The starting design is an 82-residue helical minibinder that rests its second and third helices against the target, an aminoacyl-tRNA synthetase class I anticodon-binding domain-containing protein. Every structure and outcome here is a computational prediction, and none comes from an assay.

Target sequence: MVPLVQERIKTLADVIALVDFFFQEDISYEPEMLIGKKMTAAESLEALRRAYETVAELPSFDEGTLETALRNLAEELGLKAGQLFGIIRVAITGKKVAPPLFGTMANLGRERTLARMEKALKLLEQLAK

Starting binder: SKEEIRRIFEEAIEKVRWLAERATGELGEVVAKTLPRMENKYRIFEAMEGEDDFDEEEYAKVARMMAIIAELLMEQWRRRNQ

Computed backbone of the complex, before any changes:
């Protein structure tokens, strides 16, 4: 464990280790990446809000259940699957092109997935103002 | 206070931006990677500060750590440019 502040932080390697420790639990992305393809910020916010509600209520948190529920949601919202999944992928991973979304969500777990989606919702709320 | 936290974020980011314009080599690479990570934490702070469940103590801790990192990077730059 690297101490957060020490008088013995003297080398760049020590500073790099502290930076990596401090940022290790964060994902980073430009908030505008949350705006879905051919969508407005307001439309993206509503889609992600609905996705959050869907994910929060799932009876189980596995790849198949996630995929089925979110494909059904995309149809309900009149969105292409790629529009909805792209928004969620940025929220979960900070990237537009990531490993399979639903496997990633299942590995991350419900609590952490919802926490990332909640932060993304707050960022989108600012953009839609 | 939120104003103190904001000032700490902004001062830390300003230092790292200053370094991003000047630092080279390995230090320059670290600074370039660190700046957007700091800016993202500030954007999250800005999005959260108006919320009923805003955790002021947690964000003060984040801001203070960013200030420490910014100063450590600045010290690395000073050592290389004396």

On helix 3, the binder's Met65, Met66, Ile69, Leu72 and Leu73 cover a hydrophobic strip formed by target Ile9, Val15, Leu18, Val19 and Phe22. Binder Gln76 and Arg79 hydrogen-bond to the backbone of target Lys10. Helix 2 lies along target Leu12, Ile16 and Phe23, and the loop after it reaches target Lys122.

Each mutant is made from the working design, the best so far, and compared with it. Substitutions always refer to the binder.

What happens with p.Glu51Asp, p.Leu72Ile and p.Arg80Gln?

Result: Predicted affinity is lower, and the mutant cannot be placed with confidence. Binder Glu51 formed a salt bridge with target Lys122, Leu72 rested on target Ile9 and Val15, and Arg80 only grazed target Leu12. Aspartate's shorter reach or isoleucine's branch near the backbone could be responsible.

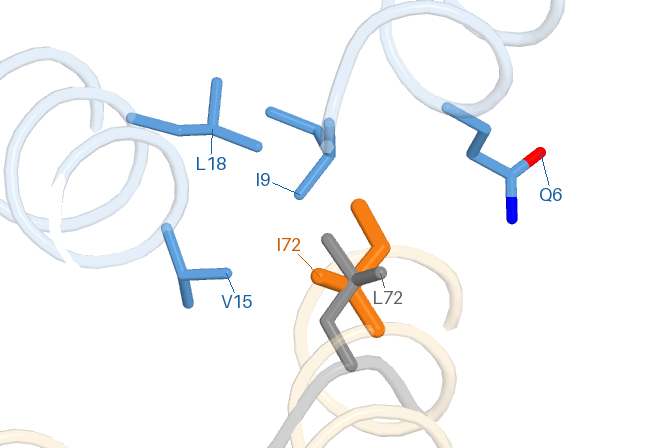
p.Leu72Ile near target Ile9, Val15 and Leu18, with the old side chain gray, the new one orange and target residues blue. Here and below, any dashes link polar atoms that lie close in one sampled model; only those that persist from model to model count as bonds in the text.

How do p.Glu58His and p.Ile68Arg, both on helix 3, fare?

Result: Predicted affinity is about the same. Binder position 58 has no lasting contact either way. Position 68 goes from brushing target Val5 to brushing Ile9 and Leu18, so both positions appear peripheral in this pose.

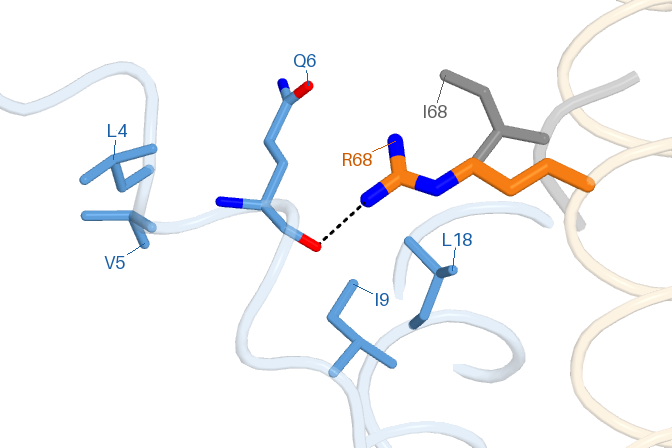
p.Ile68Arg with target Val5, Gln6, Ile9 and Leu18.

What follows from p.Leu27Lys with p.Arg80Lys?

Result: The mutant has lower predicted affinity and no reliable pose. Binder Leu27 lay against target Leu12, which Arg80 just reached. Lysine at 27 may bring an unwelcome charge to a hydrophobic contact, though its effect is not isolated.

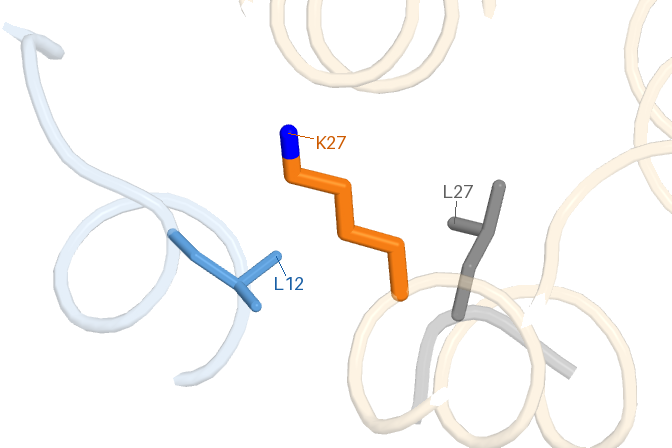
p.Leu27Lys beside target Leu12.

What is the effect of p.Arg37Phe and p.Met65Ile?

Result: Predicted affinity is lower, with the binding position uncertain. Binder Arg37 leaned on target Phe23, and Met65 on target Leu18 and Phe22. Both replacements are hydrophobic but less flexible, so the difficulty may be one of shape.

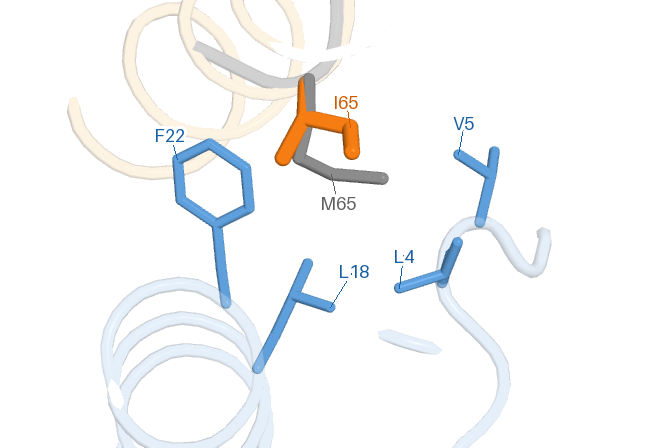
p.Met65Ile, overlaid on the earlier pose, near target Leu18 and Phe22.

What about two valines, p.Arg37Val and p.Gln76Val?

Result: This pair gives lower predicted affinity and no dependable pose. Valine offers less reach toward target Phe23 than binder Arg37 did. Its side chain also cannot reproduce the hydrogen bonds from binder Gln76 to the backbone of target Lys10 and Leu12. Either change could matter.

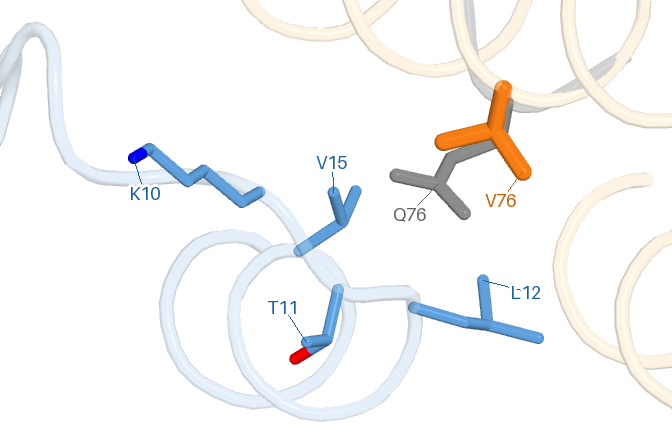
p.Gln76Val, overlaid on the earlier pose, with target Lys10, Thr11, Leu12 and Val15.

How does the binder respond to p.Val30Tyr, p.Lys41Leu and p.Arg43Glu on helix 2?

Result: Predicted affinity is lower, and no trustworthy complex emerges. Binder Val30 touched target Ile16, Arg43 touched target Pro31, and Lys41 lay over target Phe22 and Phe23 while pairing with Asp26. Leucine cannot form that salt bridge, but the added bulk at 30 and reversed charge at 43 are also suspects.

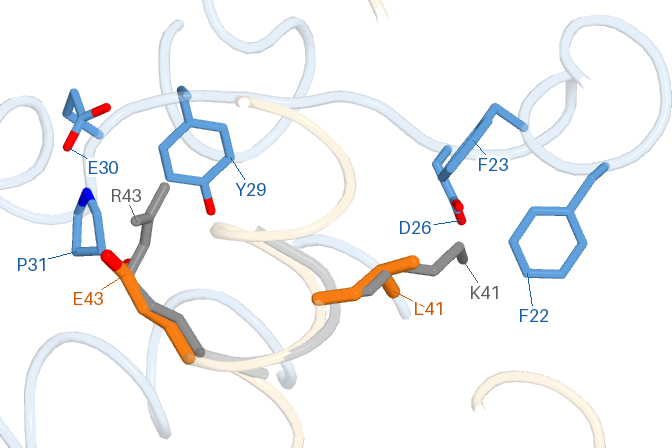
p.Lys41Leu and p.Arg43Glu, overlaid on the earlier pose, near target Phe22, Phe23, Asp26 and Pro31.

What do p.Arg37Lys and p.Met48Ser do?

Result: Predicted affinity hardly moves. Binder Lys37, long and positive like arginine, keeps the contact with target Phe23. Ser48 lets go of target Lys122, while binder Thr34 and Met38 pick up target Phe23 and binder Val62 meets target Phe22. These changes may offset one another.

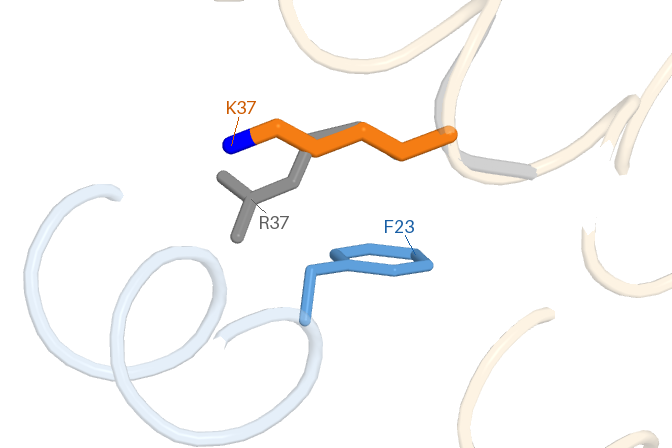
p.Arg37Lys beside target Phe23, with the old binder overlaid on the new pose.

What comes of p.Lys41Arg with p.Met48Gln?

Result: There is little change in predicted affinity. The pose shifts, and binder Arg41 trades the salt bridge with target Asp26 for a hydrogen bond to the backbone of target Phe22. It stays on target Phe23 but nears the like-charged Arg112. Binder Gln48 loses target Lys122, again suggesting that contact is dispensable.

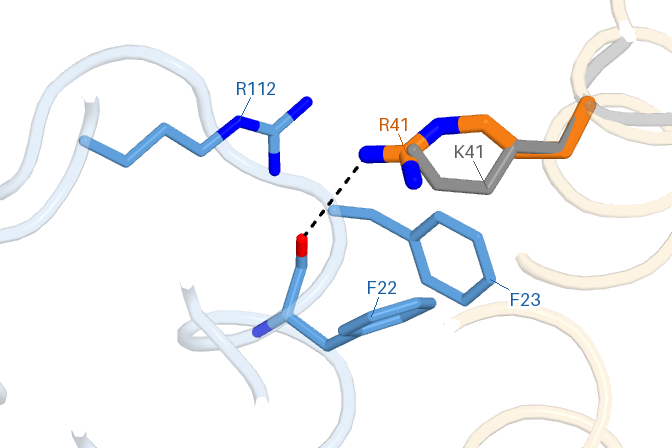
p.Lys41Arg with target Phe22, Phe23 and Arg112, the old binder overlaid on the new pose.

And if p.Lys41Arg is paired with p.Glu26Asp?

Result: Predicted affinity stays roughly level. Binder Asp26 touches target Leu12, as glutamate did. Binder Arg41 lies on both target Phe22 and Phe23 and again exchanges the salt bridge for a backbone hydrogen bond, apparently an even trade.

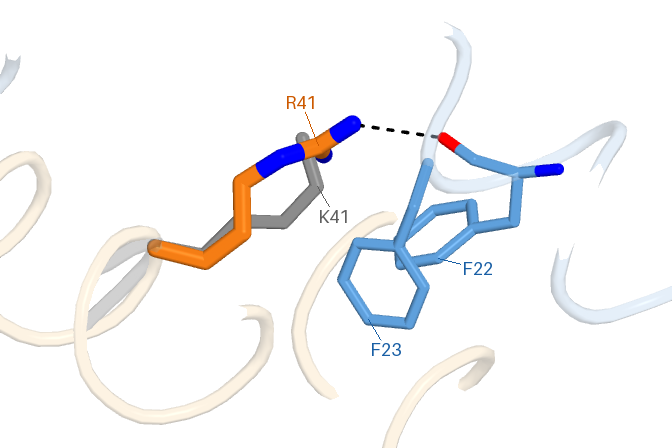
p.Lys41Arg with target Phe22 and Phe23, the old binder overlaid on the new pose.

How do p.Lys61His and p.Ile68Arg fare together?

Result: Predicted affinity is much higher, and this mutant becomes the working design. Binder Lys61 had no stable partner, whereas His61 hydrogen-bonds to the backbone of target Asn107 and fits against Leu108 and Gly109. Binder Arg68 now bonds to the backbone of target Gln6. The pose shifts, adding salt bridges from binder Lys33 to target Asp20 and from binder Lys41 to target Glu25.

Since p.Ile68Arg made little difference alongside p.Glu58His, His61 is the likelier driver, though the two may cooperate. Its compact ring can both lie close to a backbone and hydrogen-bond to it.

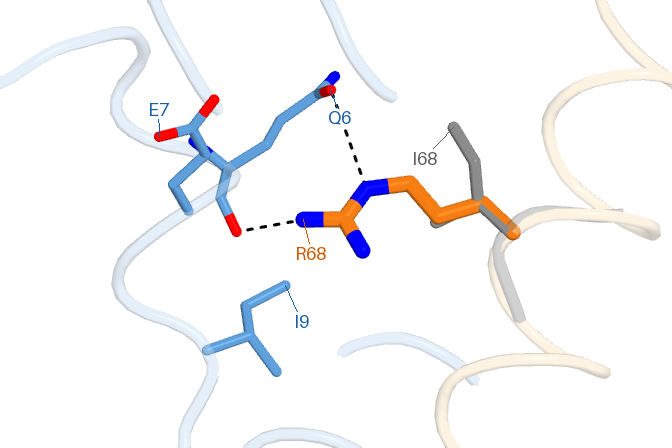
p.Ile68Arg near target Gln6, Glu7 and Ile9, with the old binder overlaid on the new pose.

What happens on introducing p.Glu58Tyr and p.His61Leu?

Result: The mutant's predicted affinity is far lower, and its placement is unreliable. A leucine side chain cannot make the hydrogen bond from binder His61 to target Asn107. Tyrosine also adds bulk where binder Glu58 touched target Glu111, so the two may share the blame.

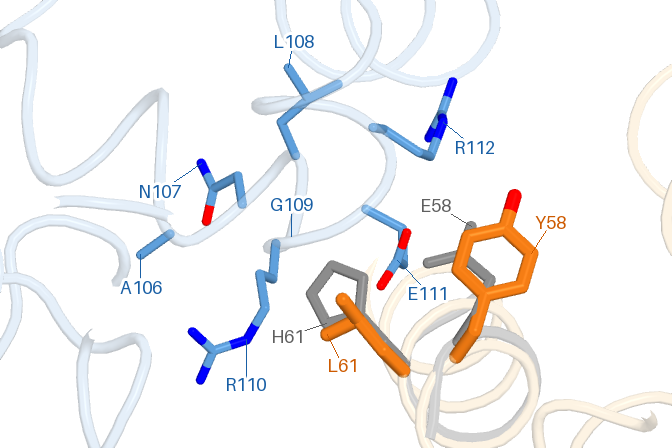
p.His61Leu and p.Glu58Tyr, overlaid on the earlier pose, along target Ala106 to Arg112.

What is the effect of p.Ala20Leu with p.Glu58His?

Result: Predicted affinity is higher, and both substitutions join the working design. Binder position 20, on helix 1, makes no sustained target contact before or after. Binder His58 touches target Arg112 as well as Glu111, and removes a negative charge beside the latter. Histidine here had no partner in the original pose, so any benefit probably depends on the shift. An indirect contribution from binder Leu20 remains possible.

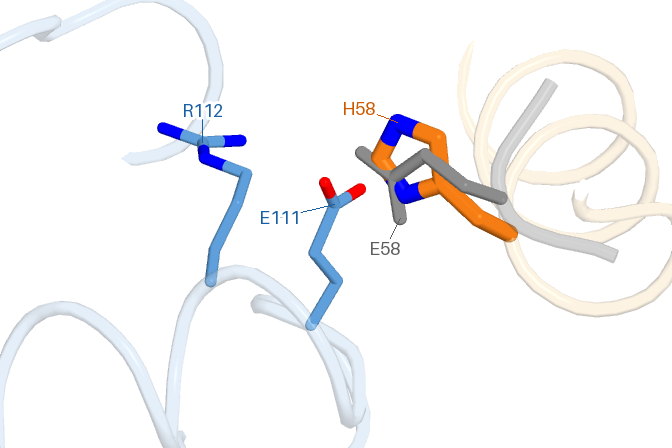
p.Glu58His beside target Glu111 and Arg112.

How do p.Arg37Lys, p.Leu73Ala and p.Gln76Met compare with that design?

Result: They give lower predicted affinity. Binder Lys37 keeps target Phe23 but lacks the salt bridge that arginine now makes with target Asp20. Binder Ala73 no longer reaches target Val15. Binder Met76 gives up glutamine's backbone hydrogen bonds and spreads over target Lys10, Thr11, Leu12 and Val15, which seems not to make up for the losses.

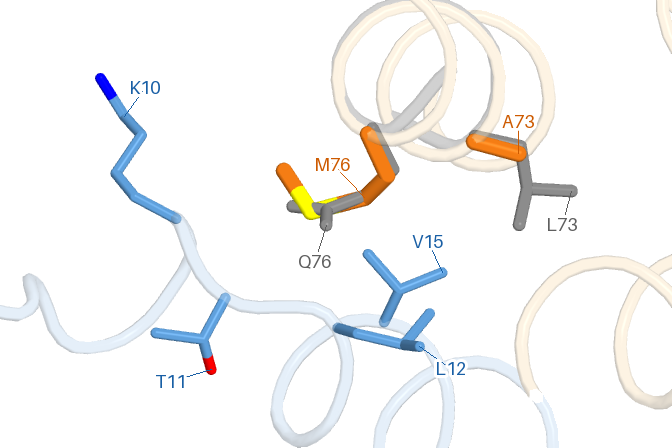
p.Gln76Met and p.Leu73Ala with target Lys10, Thr11, Leu12 and Val15.

What follows from p.Glu49Pro, p.Tyr59His and p.Gln76Leu?

Result: Predicted affinity is higher, and all three are carried forward. Binder positions 49, in a loop, and 59, on helix 3, have no persistent target contacts. Binder Leu76 replaces glutamine's hydrogen bonds with packing on target Thr11, Leu12 and Val15. Binder Leu72 gains target Lys10, while binder Glu26, Leu27 and Met65 each shed a contact.

Leucine plausibly suits this largely nonpolar patch. Valine and methionine at 76 appeared in mutants with lower predicted affinity, so either shape matters or their accompanying substitutions were costly. Indirect effects of binder Pro49 and His59 cannot be excluded.

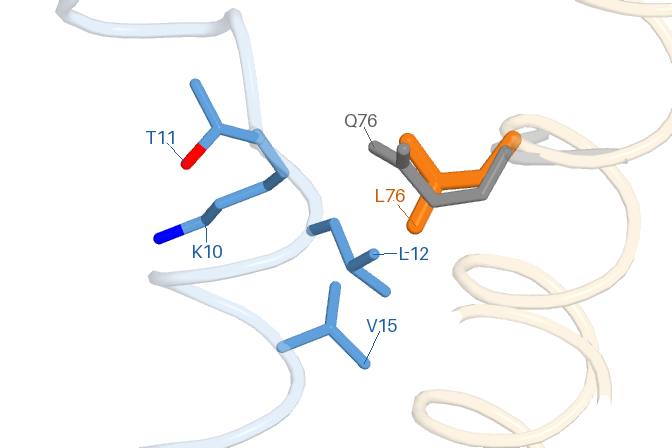
p.Gln76Leu with target Lys10, Thr11, Leu12 and Val15.

What about two lysines, p.His61Lys and p.Met65Lys?

Result: Predicted affinity is much lower, and the pose becomes doubtful. Binder His61 bonded to the backbone of target Ala106 and Asn107, and Met65 sat against target Phe22 and Asn107. The mutant removes that ring and places a charge beside an aromatic surface, and both could hurt.

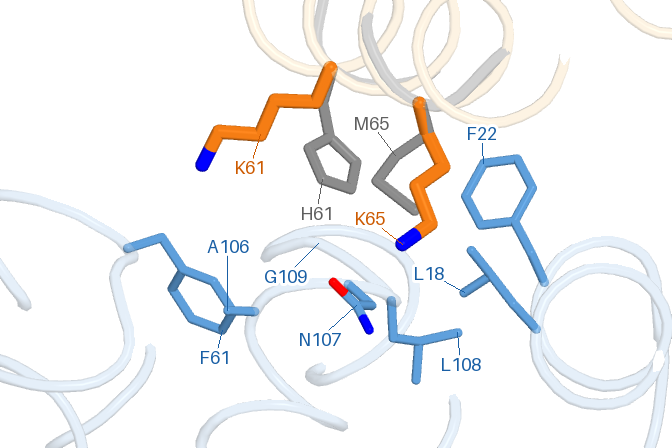
p.His61Lys and p.Met65Lys, overlaid on the earlier pose, near target Phe22, Ala106 and Asn107.

What do p.Leu27Asn and p.Glu57Asp do?

Result: Predicted affinity comes out lower. Binder position 27 only skims target Leu12 either way. Binder Asp57, one carbon shorter than glutamate, loses the salt bridge to target Arg110, and binder His61 loses its bond to target Ala106. Insufficient reach at 57 is the likelier explanation.

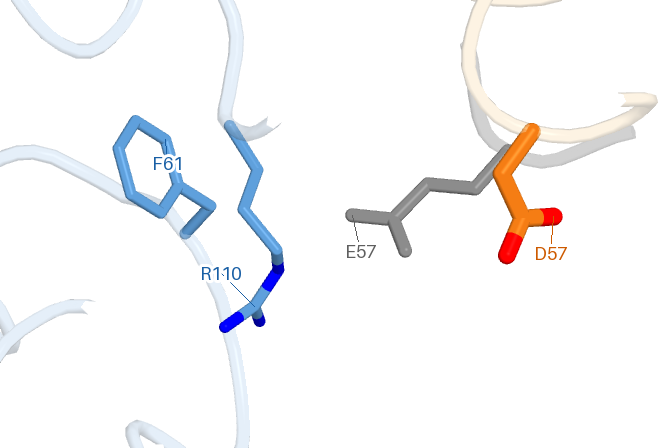
p.Glu57Asp near target Phe61 and Arg110.

How does p.Glu57Asp fare with p.Val62Phe and p.Leu72Ser?

Result: This combination has far lower predicted affinity. The bridge to target Arg110 is again absent. Binder Phe62 extends beyond target Phe22 to Phe23 and Arg112, while binder Ser72 leaves target Lys10 and Val15 and touches only Ile9. The larger drop may reflect a small polar residue on the hydrophobic strip, crowding at 62, or both.

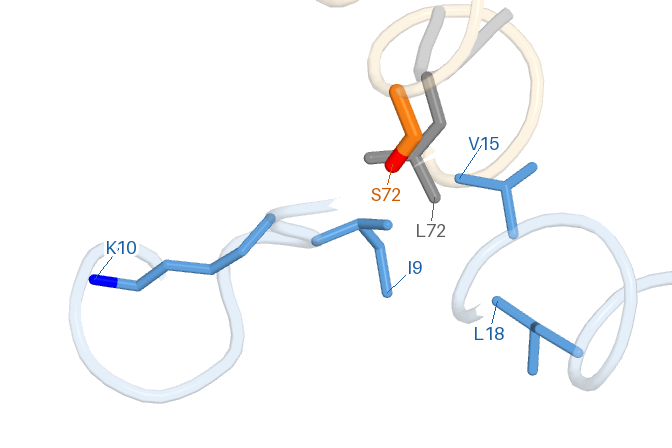
p.Leu72Ser with target Ile9, Lys10, Val15 and Leu18.

And p.Glu57Asp with p.His61Arg?

Result: Predicted affinity is far lower, with no credible placement. Besides shortening the partner of target Arg110, this puts a long, positive side chain where binder His61 nestled against target Asn107 and Gly109. Arginine can donate hydrogen bonds, so size or charge probably matters here too.

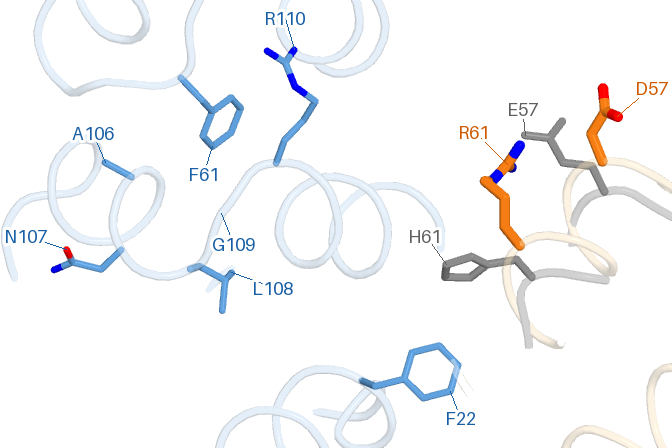
p.His61Arg and p.Glu57Asp, overlaid on the earlier pose, near target Asn107, Gly109 and Arg110.

What is the effect of p.Leu27Met and p.Arg79Leu?

Result: The pair leaves predicted affinity much lower. Binder Met27, like leucine, scarcely meets target Leu12. Binder Leu79 loses arginine's hydrogen bond to the backbone of target Lys10 and finds no replacement. That bond may be especially valuable now that position 76 no longer supplies one.

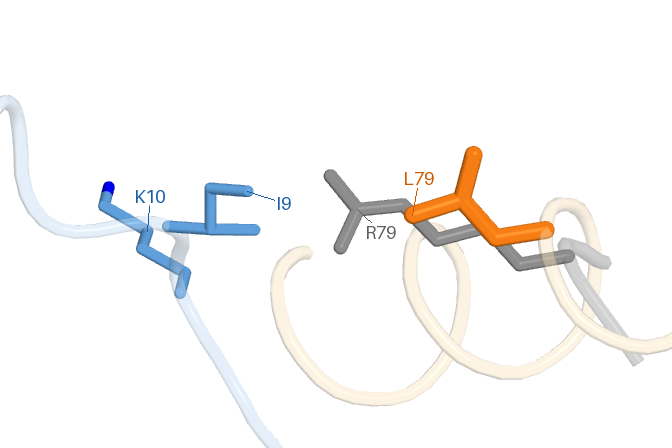
p.Arg79Leu near target Ile9 and Lys10.

The best design overall carries p.Ala20Leu, p.Glu49Pro, p.Glu58His, p.Tyr59His, p.Lys61His, p.Ile68Arg and p.Gln76Leu. Its predicted affinity is far higher than the starting design's, and its interface is modelled with confidence.

Final binder: SKEEIRRIFEEAIEKVRWLLERATGELGEVVAKTLPRMENKYRIFEAMPGEDDFDEEHHAHVARMMARIAELLMELWRRRNQ

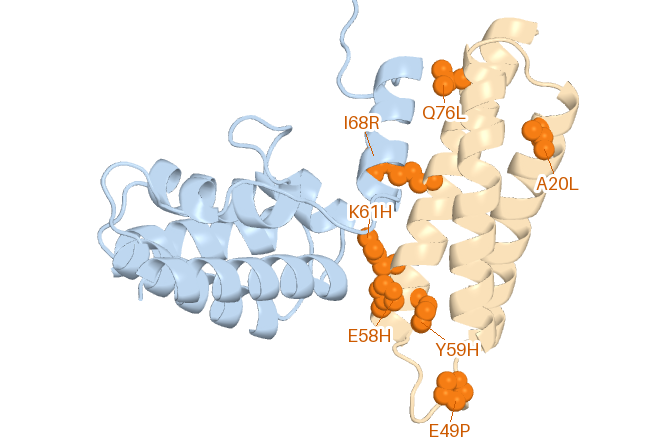
The final complex, with the target pale blue, the binder pale orange and side chains that differ from the start as orange spheres.

For this target, the predictions favor a hydrophobic face on helix 3 with polar anchors at both ends. Binder Val62, Met65, Ile69, Leu72, Leu73 and Leu76 cover the target strip from Leu12 and Val15 to Phe22 and Phe23. At one end, binder His61 bonds to the backbone of target Ala106 and Asn107, Arg68 also bonds to Asn107, and His58 rests on target Glu111 and Arg112. Binder Glu57 has the length to reach target Arg110. At the other end, binder Arg79 holds the backbone of target Lys10.

On helix 2, the predictions favor long, positive side chains: binder Lys33 and Arg37 pair with target Asp20 and binder Lys41 with target Glu25, while the latter two binder residues also lie on target Phe23.

They disfavor replacing binder His61 or Arg79, shortening Glu57, and putting small or charged residues into the hydrophobic face. Because substitutions always came in groups, each of these preferences is an inference.